Interviewer: The target is a metallophosphoesterase family protein from Achromobacter.

Target sequence: MKDTIQAQRIPISEEGALVLIADVHSNIAALDAVIAETGGRRVFVCAGDITGYYTEPNEVCEKLREMSAICIKGNHDKYVLGELEYPSSREEKYRVTENRKTLTAENRNWLACLPDQATLLVSPAFAGEADQPVEICIAHGSPRDIEEYIYPDTPIDFLTRDEPGFLVLGHTHHPMWRQAGALQVINPGSVGQVRDRKPGASYATLMPFSGKVEFHRAYYDVPTYQSHLTHEGVHSSMVQILSRS

Starting minibinder: MDEIEVSATVPPDMTKADILRLVWRLAQRELRERGLPENVTATLVVGEPDEDGNREARMIVRR

Designer: All structures and effects on binding here are computed estimates, and none has been tested experimentally.

Interviewer: In the first round, do R21N and L44D together reduce the binder's predicted affinity?

Designer: Yes, sharply. In the starting design, R21 on the first helix hydrogen-bonds to target Q132. L44, on the second strand, pairs its backbone with target D3 and rests against target I5. The variant has no reliable pose. Asparagine may be too short to reach Q132, and aspartate puts a negative charge near a hydrophobic residue and another acid, but either substitution could be responsible. The starting design remains the template, the best so far, on which the next round builds.

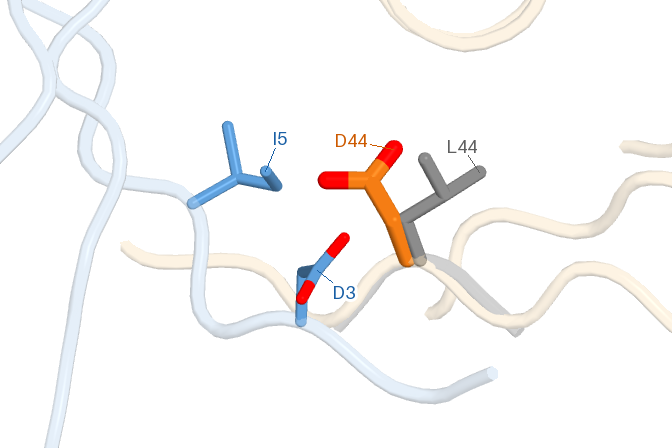
L44D beside target D3 and I5, overlaid on the starting pose, with the old side chain gray, the new one orange and target residues blue. Only one of the repeated predictions is pictured each time, with dashes for its possible hydrogen bonds; the description keeps to bonds found in a majority of the models.

Interviewer: Is predicted binding gained or reduced with T41P?

Designer: Greatly reduced. Binder T41 sits in that same strand, touching and hydrogen-bonding to target Q6. With proline, the model finds no convincing placement. Proline has neither a hydroxyl nor a backbone NH, so it probably both removes that bond and distorts the strand.

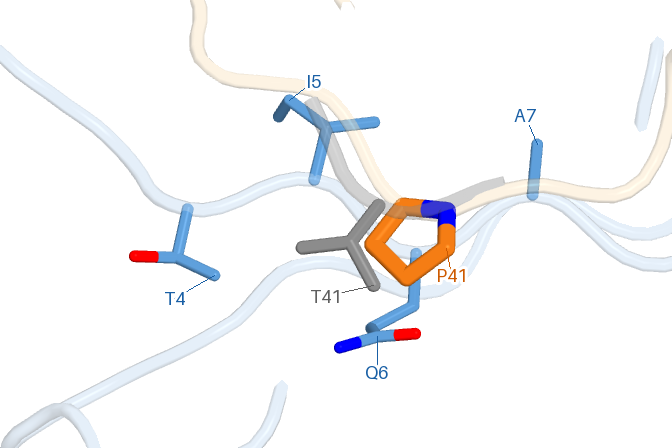
T41P overlaid on the starting pose, with target T4, I5, Q6 and A7.

Interviewer: If the E38D variant were made, would it be expected to lose grip?

Designer: No, its predicted grip tightens. Binder E38, in the loop before the strand, lies against target R9 and forms a salt bridge with it. Aspartate, one carbon shorter, gives up the packing but keeps the bridge, and a like-charge encounter between binder R32 and target R9 disappears. The shorter acid may hold R9 in a more favorable arrangement. E38D enters the template.

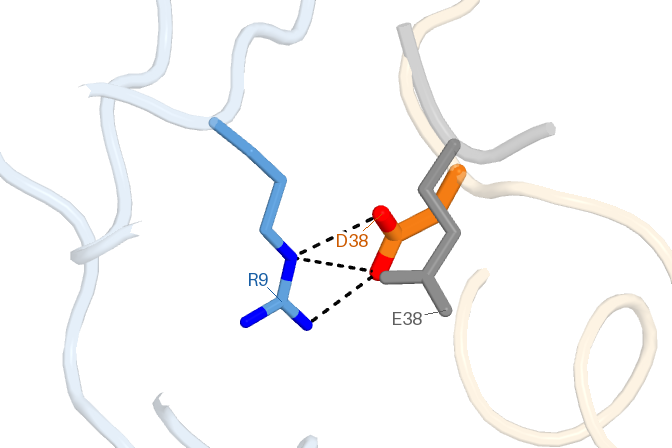
E38D with target R9.

Interviewer: Assume D18N is introduced next. Is binding predicted to drop?

Designer: No, it's predicted to rise. Binder D18, on the first helix, puts a negative charge close to target E163. Asparagine is about the same size but neutral. It only grazes E163 in this model, so the gain probably comes from relieving repulsion. D18N is carried forward.

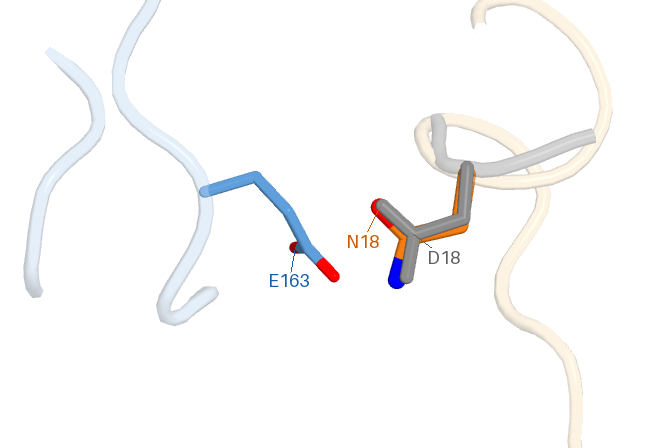
D18N with target E163.

Interviewer: Are Q28I and R32K, taken together, bad news for binding?

Designer: No, the prediction is good news. Both are on the first helix, where Q28 and R32 touch target E129, R32 through a salt bridge. Afterward, I28 lies against target A130 and D131, while K32 has no consistent partner. Binder W24 gains a hydrogen bond to the backbone of target A130, and binder R21 loses contact with target Q132.

The helix seems to settle differently against this target loop, with nonpolar packing and a new hydrogen bond outweighing the losses. Neither substitution can take the credit alone, and both join the template.

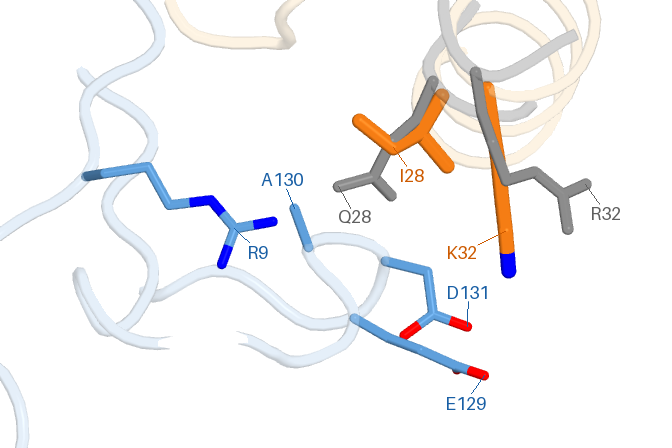
Q28I and R32K with target R9, E129, A130 and D131.

Interviewer: Determine whether binding rises after D38N.

Designer: No, predicted binding falls steeply. The binder's loop residue keeps its size but loses its charge, and the salt bridge to target R9 becomes a hydrogen bond. The helix suffers too: W24 and I28 lose their contacts with target A130, and N18 loses a hydrogen bond that it makes to target E163 in the current template. That suggests the charge pair helps position the whole binder. D38 stays.

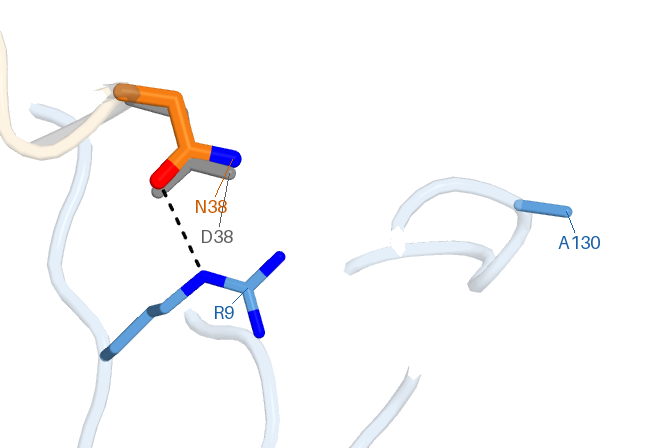
D38N with target R9 and A130.

Interviewer: Does A42S reduce the binder's affinity?

Designer: Yes, by a wide margin in the prediction, which yields no trustworthy pose. Binder A42, in the middle of the strand, pairs backbone to backbone with target I5. Serine could make the same bond, so that contact doesn't explain the loss. Perhaps the side chain occupies a snug, nonpolar space where a hydroxyl finds no partner. The template keeps alanine.

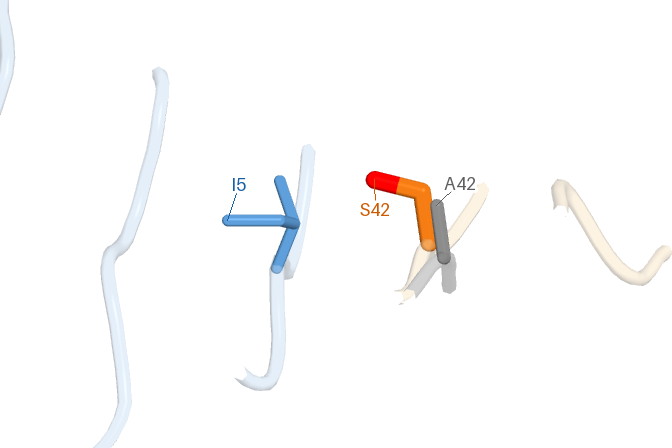
A42S overlaid on the template's pose, with target I5.

Interviewer: Is binding gained or reduced with A17S and K32R?

Designer: Heavily reduced, according to the model, and the complex becomes uncertain. On the binder's helix, A17 nestles against target E163, while K32 has no lasting contact. Serine adds polarity at a close contact, and arginine restores the starting residue next to a changed neighbor, I28. This round can't separate their effects, and neither is kept.

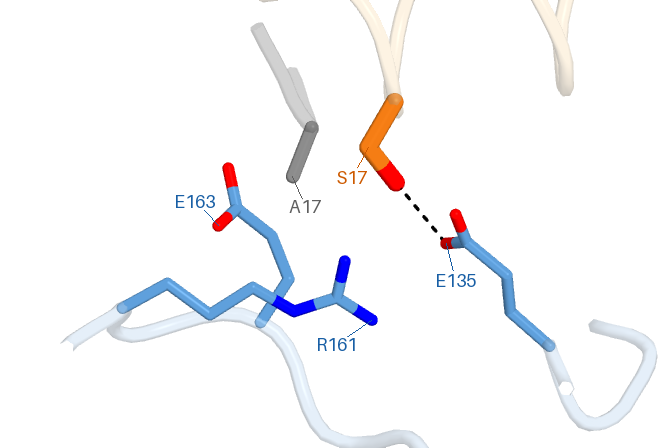
A17S with target E135, R161 and E163.

Interviewer: If a variant had V40A and T41P, would it lose grip?

Designer: Yes, its predicted grip loosens drastically, with no dependable pose. Binder V40 pairs its backbone with target A7, next to the bond between binder T41 and target Q6. The substitutions remove two adjacent beta-branched residues, a type that favors strands. Proline was already damaging in the starting design, so this says little about V40A itself. The template stands.

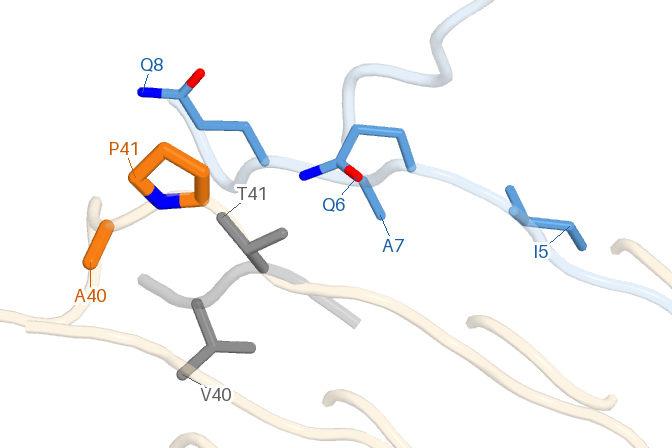
V40A and T41P with target I5, Q6, A7 and Q8.

Interviewer: Assume V40A is introduced alone. Is binding predicted to drop?

Designer: Yes, a long way, and again the binder has no clear placement. Alanine can still offer its backbone to target A7, so the explanation probably lies in the side chain. Valine may hold the start of the strand in shape or support the binder's core. V40 stays.

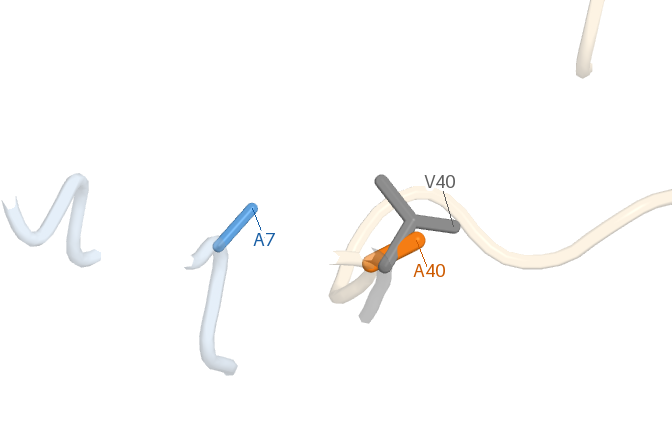
V40A overlaid on the template's pose, with target A7.

Interviewer: Is D38E bad news for binding?

Designer: Yes, the prediction is very bad news. Restoring glutamate preserves the salt bridge with target R9, and binder N39 even gains contacts with target Q8 and the R9 backbone. But binder K32 now sits near the like-charged R9, N18 loses its bond to target E163, and W24 and I28 lose their hold on target A130.

Those are the same helix contacts lost with D38N. The three residues tried here suggest that the position needs both a negative charge and a short reach. Aspartate remains.

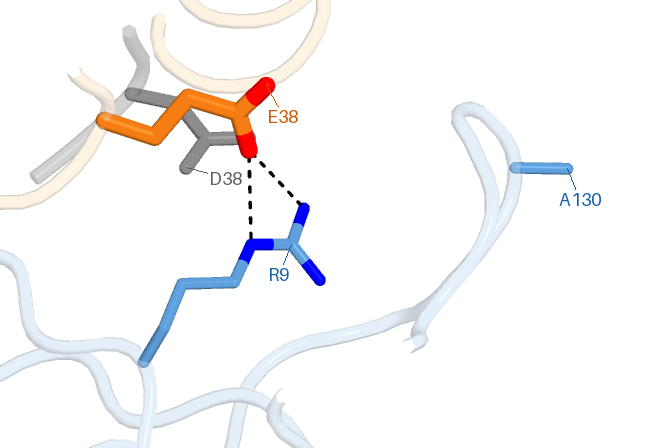
D38E with target R9 and A130.

Interviewer: Determine whether binding rises when T41P is combined with A42S.

Designer: No, it falls far in the prediction. In the template, these strand neighbors bond to target Q6 and I5, respectively, but the variant has no credible pose. Each substitution has been damaging alone, and there is no sign that one compensates for the other. Both are dropped.

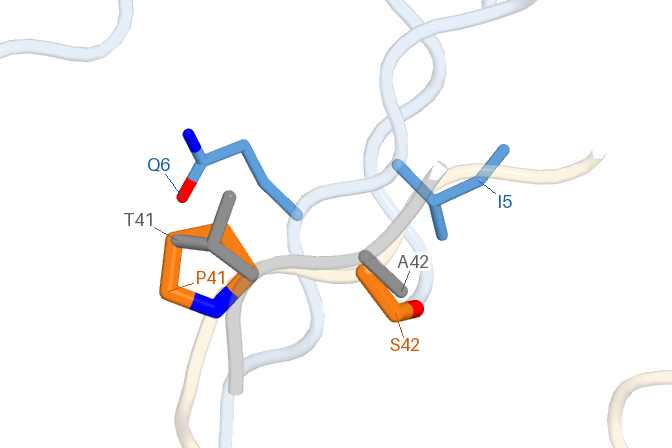
T41P and A42S overlaid on the template's pose, with target I5 and Q6.

Interviewer: Do N18Q and A42S reduce the binder's affinity?

Designer: Yes, predicted affinity is much lower, and the pose is unresolved. Binder N18 touches and hydrogen-bonds to target E163, and glutamine carries the same amide one carbon farther out. That might spoil the fit, but A42S, opposite target I5, is enough by itself to cause such a loss. The effect of glutamine remains unknown, and the template is unchanged.

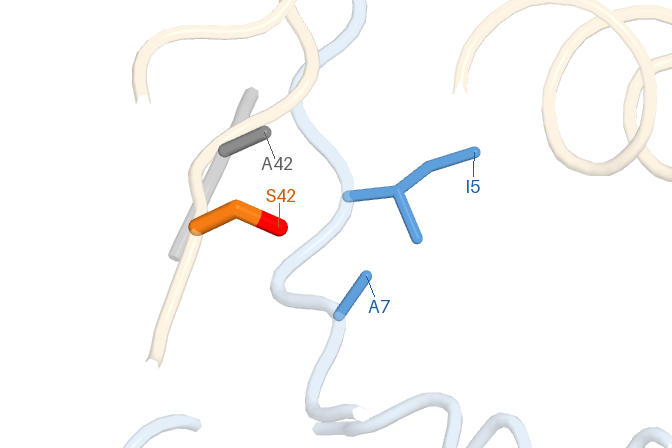
A42S with target I5 and A7.

Interviewer: Is binding gained or reduced with T41W?

Designer: Strongly reduced, the model suggests, with no settled binding position. Tryptophan keeps the backbone NH that proline lacks, but it replaces the small hydroxyl-bearing side chain beside target Q6 with a bulky ring system. Since both replacements fare badly, threonine's compact shape and hydrogen bonding probably matter in their own right. T41 stays.

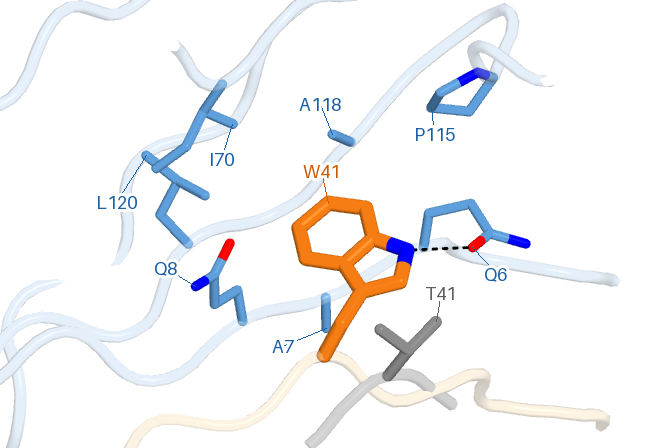
T41W with target Q6, A7, Q8, I70, P115, A118 and L120.

Interviewer: If the variant had only A17S, would it lose grip?

Designer: Yes, its computed grip weakens severely, and no reliable pose emerges. So the earlier pair didn't need K32R to fare badly. Serine might seem a natural partner for target E163, but alanine's methyl group may simply fit that contact better, and alanine is also the better helix former. The binder keeps A17.

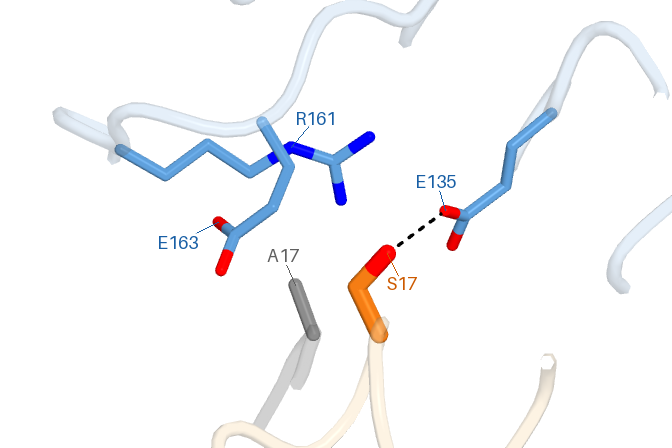
A17S with target E135, R161 and E163.

Interviewer: Assume T41P is introduced alone into the current template. Is binding predicted to drop?

Designer: Yes, sharply, and the placement is again in doubt. The substitutions adopted in the helix and loop evidently don't make up for losing threonine's contact with target Q6, or for the likely distortion of the strand. Proline is left out.

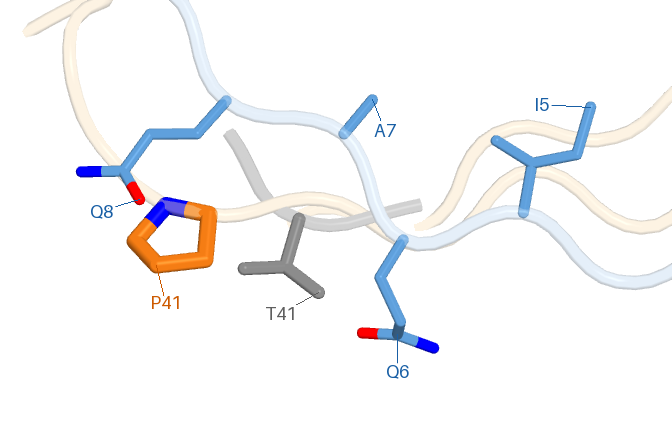
T41P with target I5, Q6, A7 and Q8.

Interviewer: Is A42H bad news for binding?

Designer: Yes, the predicted loss is large, with no convincing complex. Histidine brings a sizable polar ring to the binder position that pairs with target I5. Together with the serine result, this suggests a space suited to a small, nonpolar side chain, although the backbone contact alone can't establish that. A42 stays.

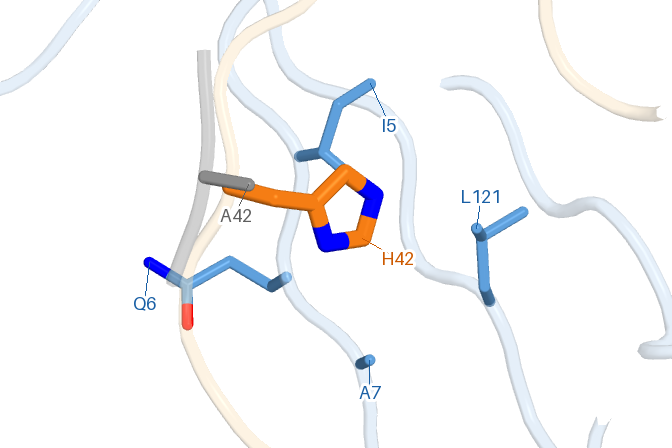
A42H overlaid on the template's pose, with target I5, Q6, A7 and L121.

Interviewer: Determine whether binding rises after T41P and V46I.

Designer: No, predicted binding falls steeply, and the pose is uncertain. Binder V46, at the far end of the strand, pairs its backbone with target M1 and also packs against it. Isoleucine is a modest enlargement, but proline's disruption opposite target Q6 could account for the entire loss. V46I can't be judged separately, and neither substitution is adopted.

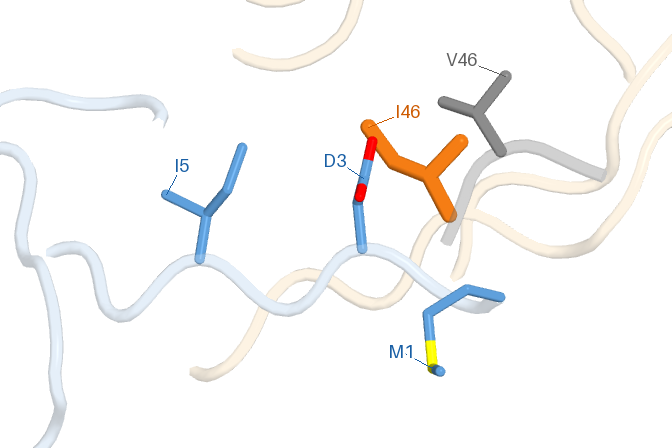
V46I with target M1, D3 and I5.

Interviewer: Which design comes out best overall?

Designer: The template carrying D18N, Q28I, R32K and E38D. It is predicted to bind far better than the starting design, and its interface is modeled with confidence.

Final sequence: MDEIEVSATVPPDMTKANILRLVWRLAIRELKERGLPDNVTATLVVGEPDEDGNREARMIVRR

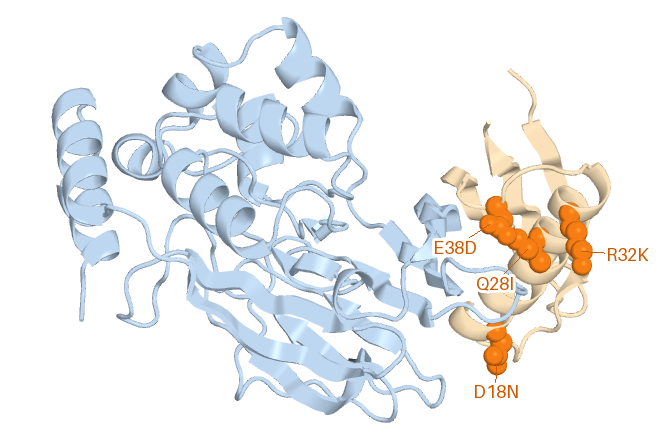
The final complex, with the target pale blue, the binder pale orange and the side chains that differ from the start shown as orange spheres.

Interviewer: What does this target want from a binder?

Designer: The predictions favor a strand that pairs with the target's N-terminal strand, with binder V40, A42, L44 and V46 bonding to the backbones of target A7, I5, D3 and M1. They favor beta-branched valine at 40, threonine at 41 for target Q6, and a small nonpolar residue at 42. Just before that strand, a short acid at 38 best suits target R9.

On the helix, the best model has hydrophobic side chains: L20 against target I5, L121 and E135, W24 against target A7, L121 and P133, and I28 against target A130 and D131. W24 also hydrogen-bonds to the A130 backbone. Around target E163, neutral residues are favored, with A17 packing closely and T15 and N18 forming hydrogen bonds.

The predictions argue against an acid at binder position 18, serine at 17, alanine at 40, proline or tryptophan at 41, polar or bulky residues at 42, and either lengthening or neutralizing the aspartate at 38.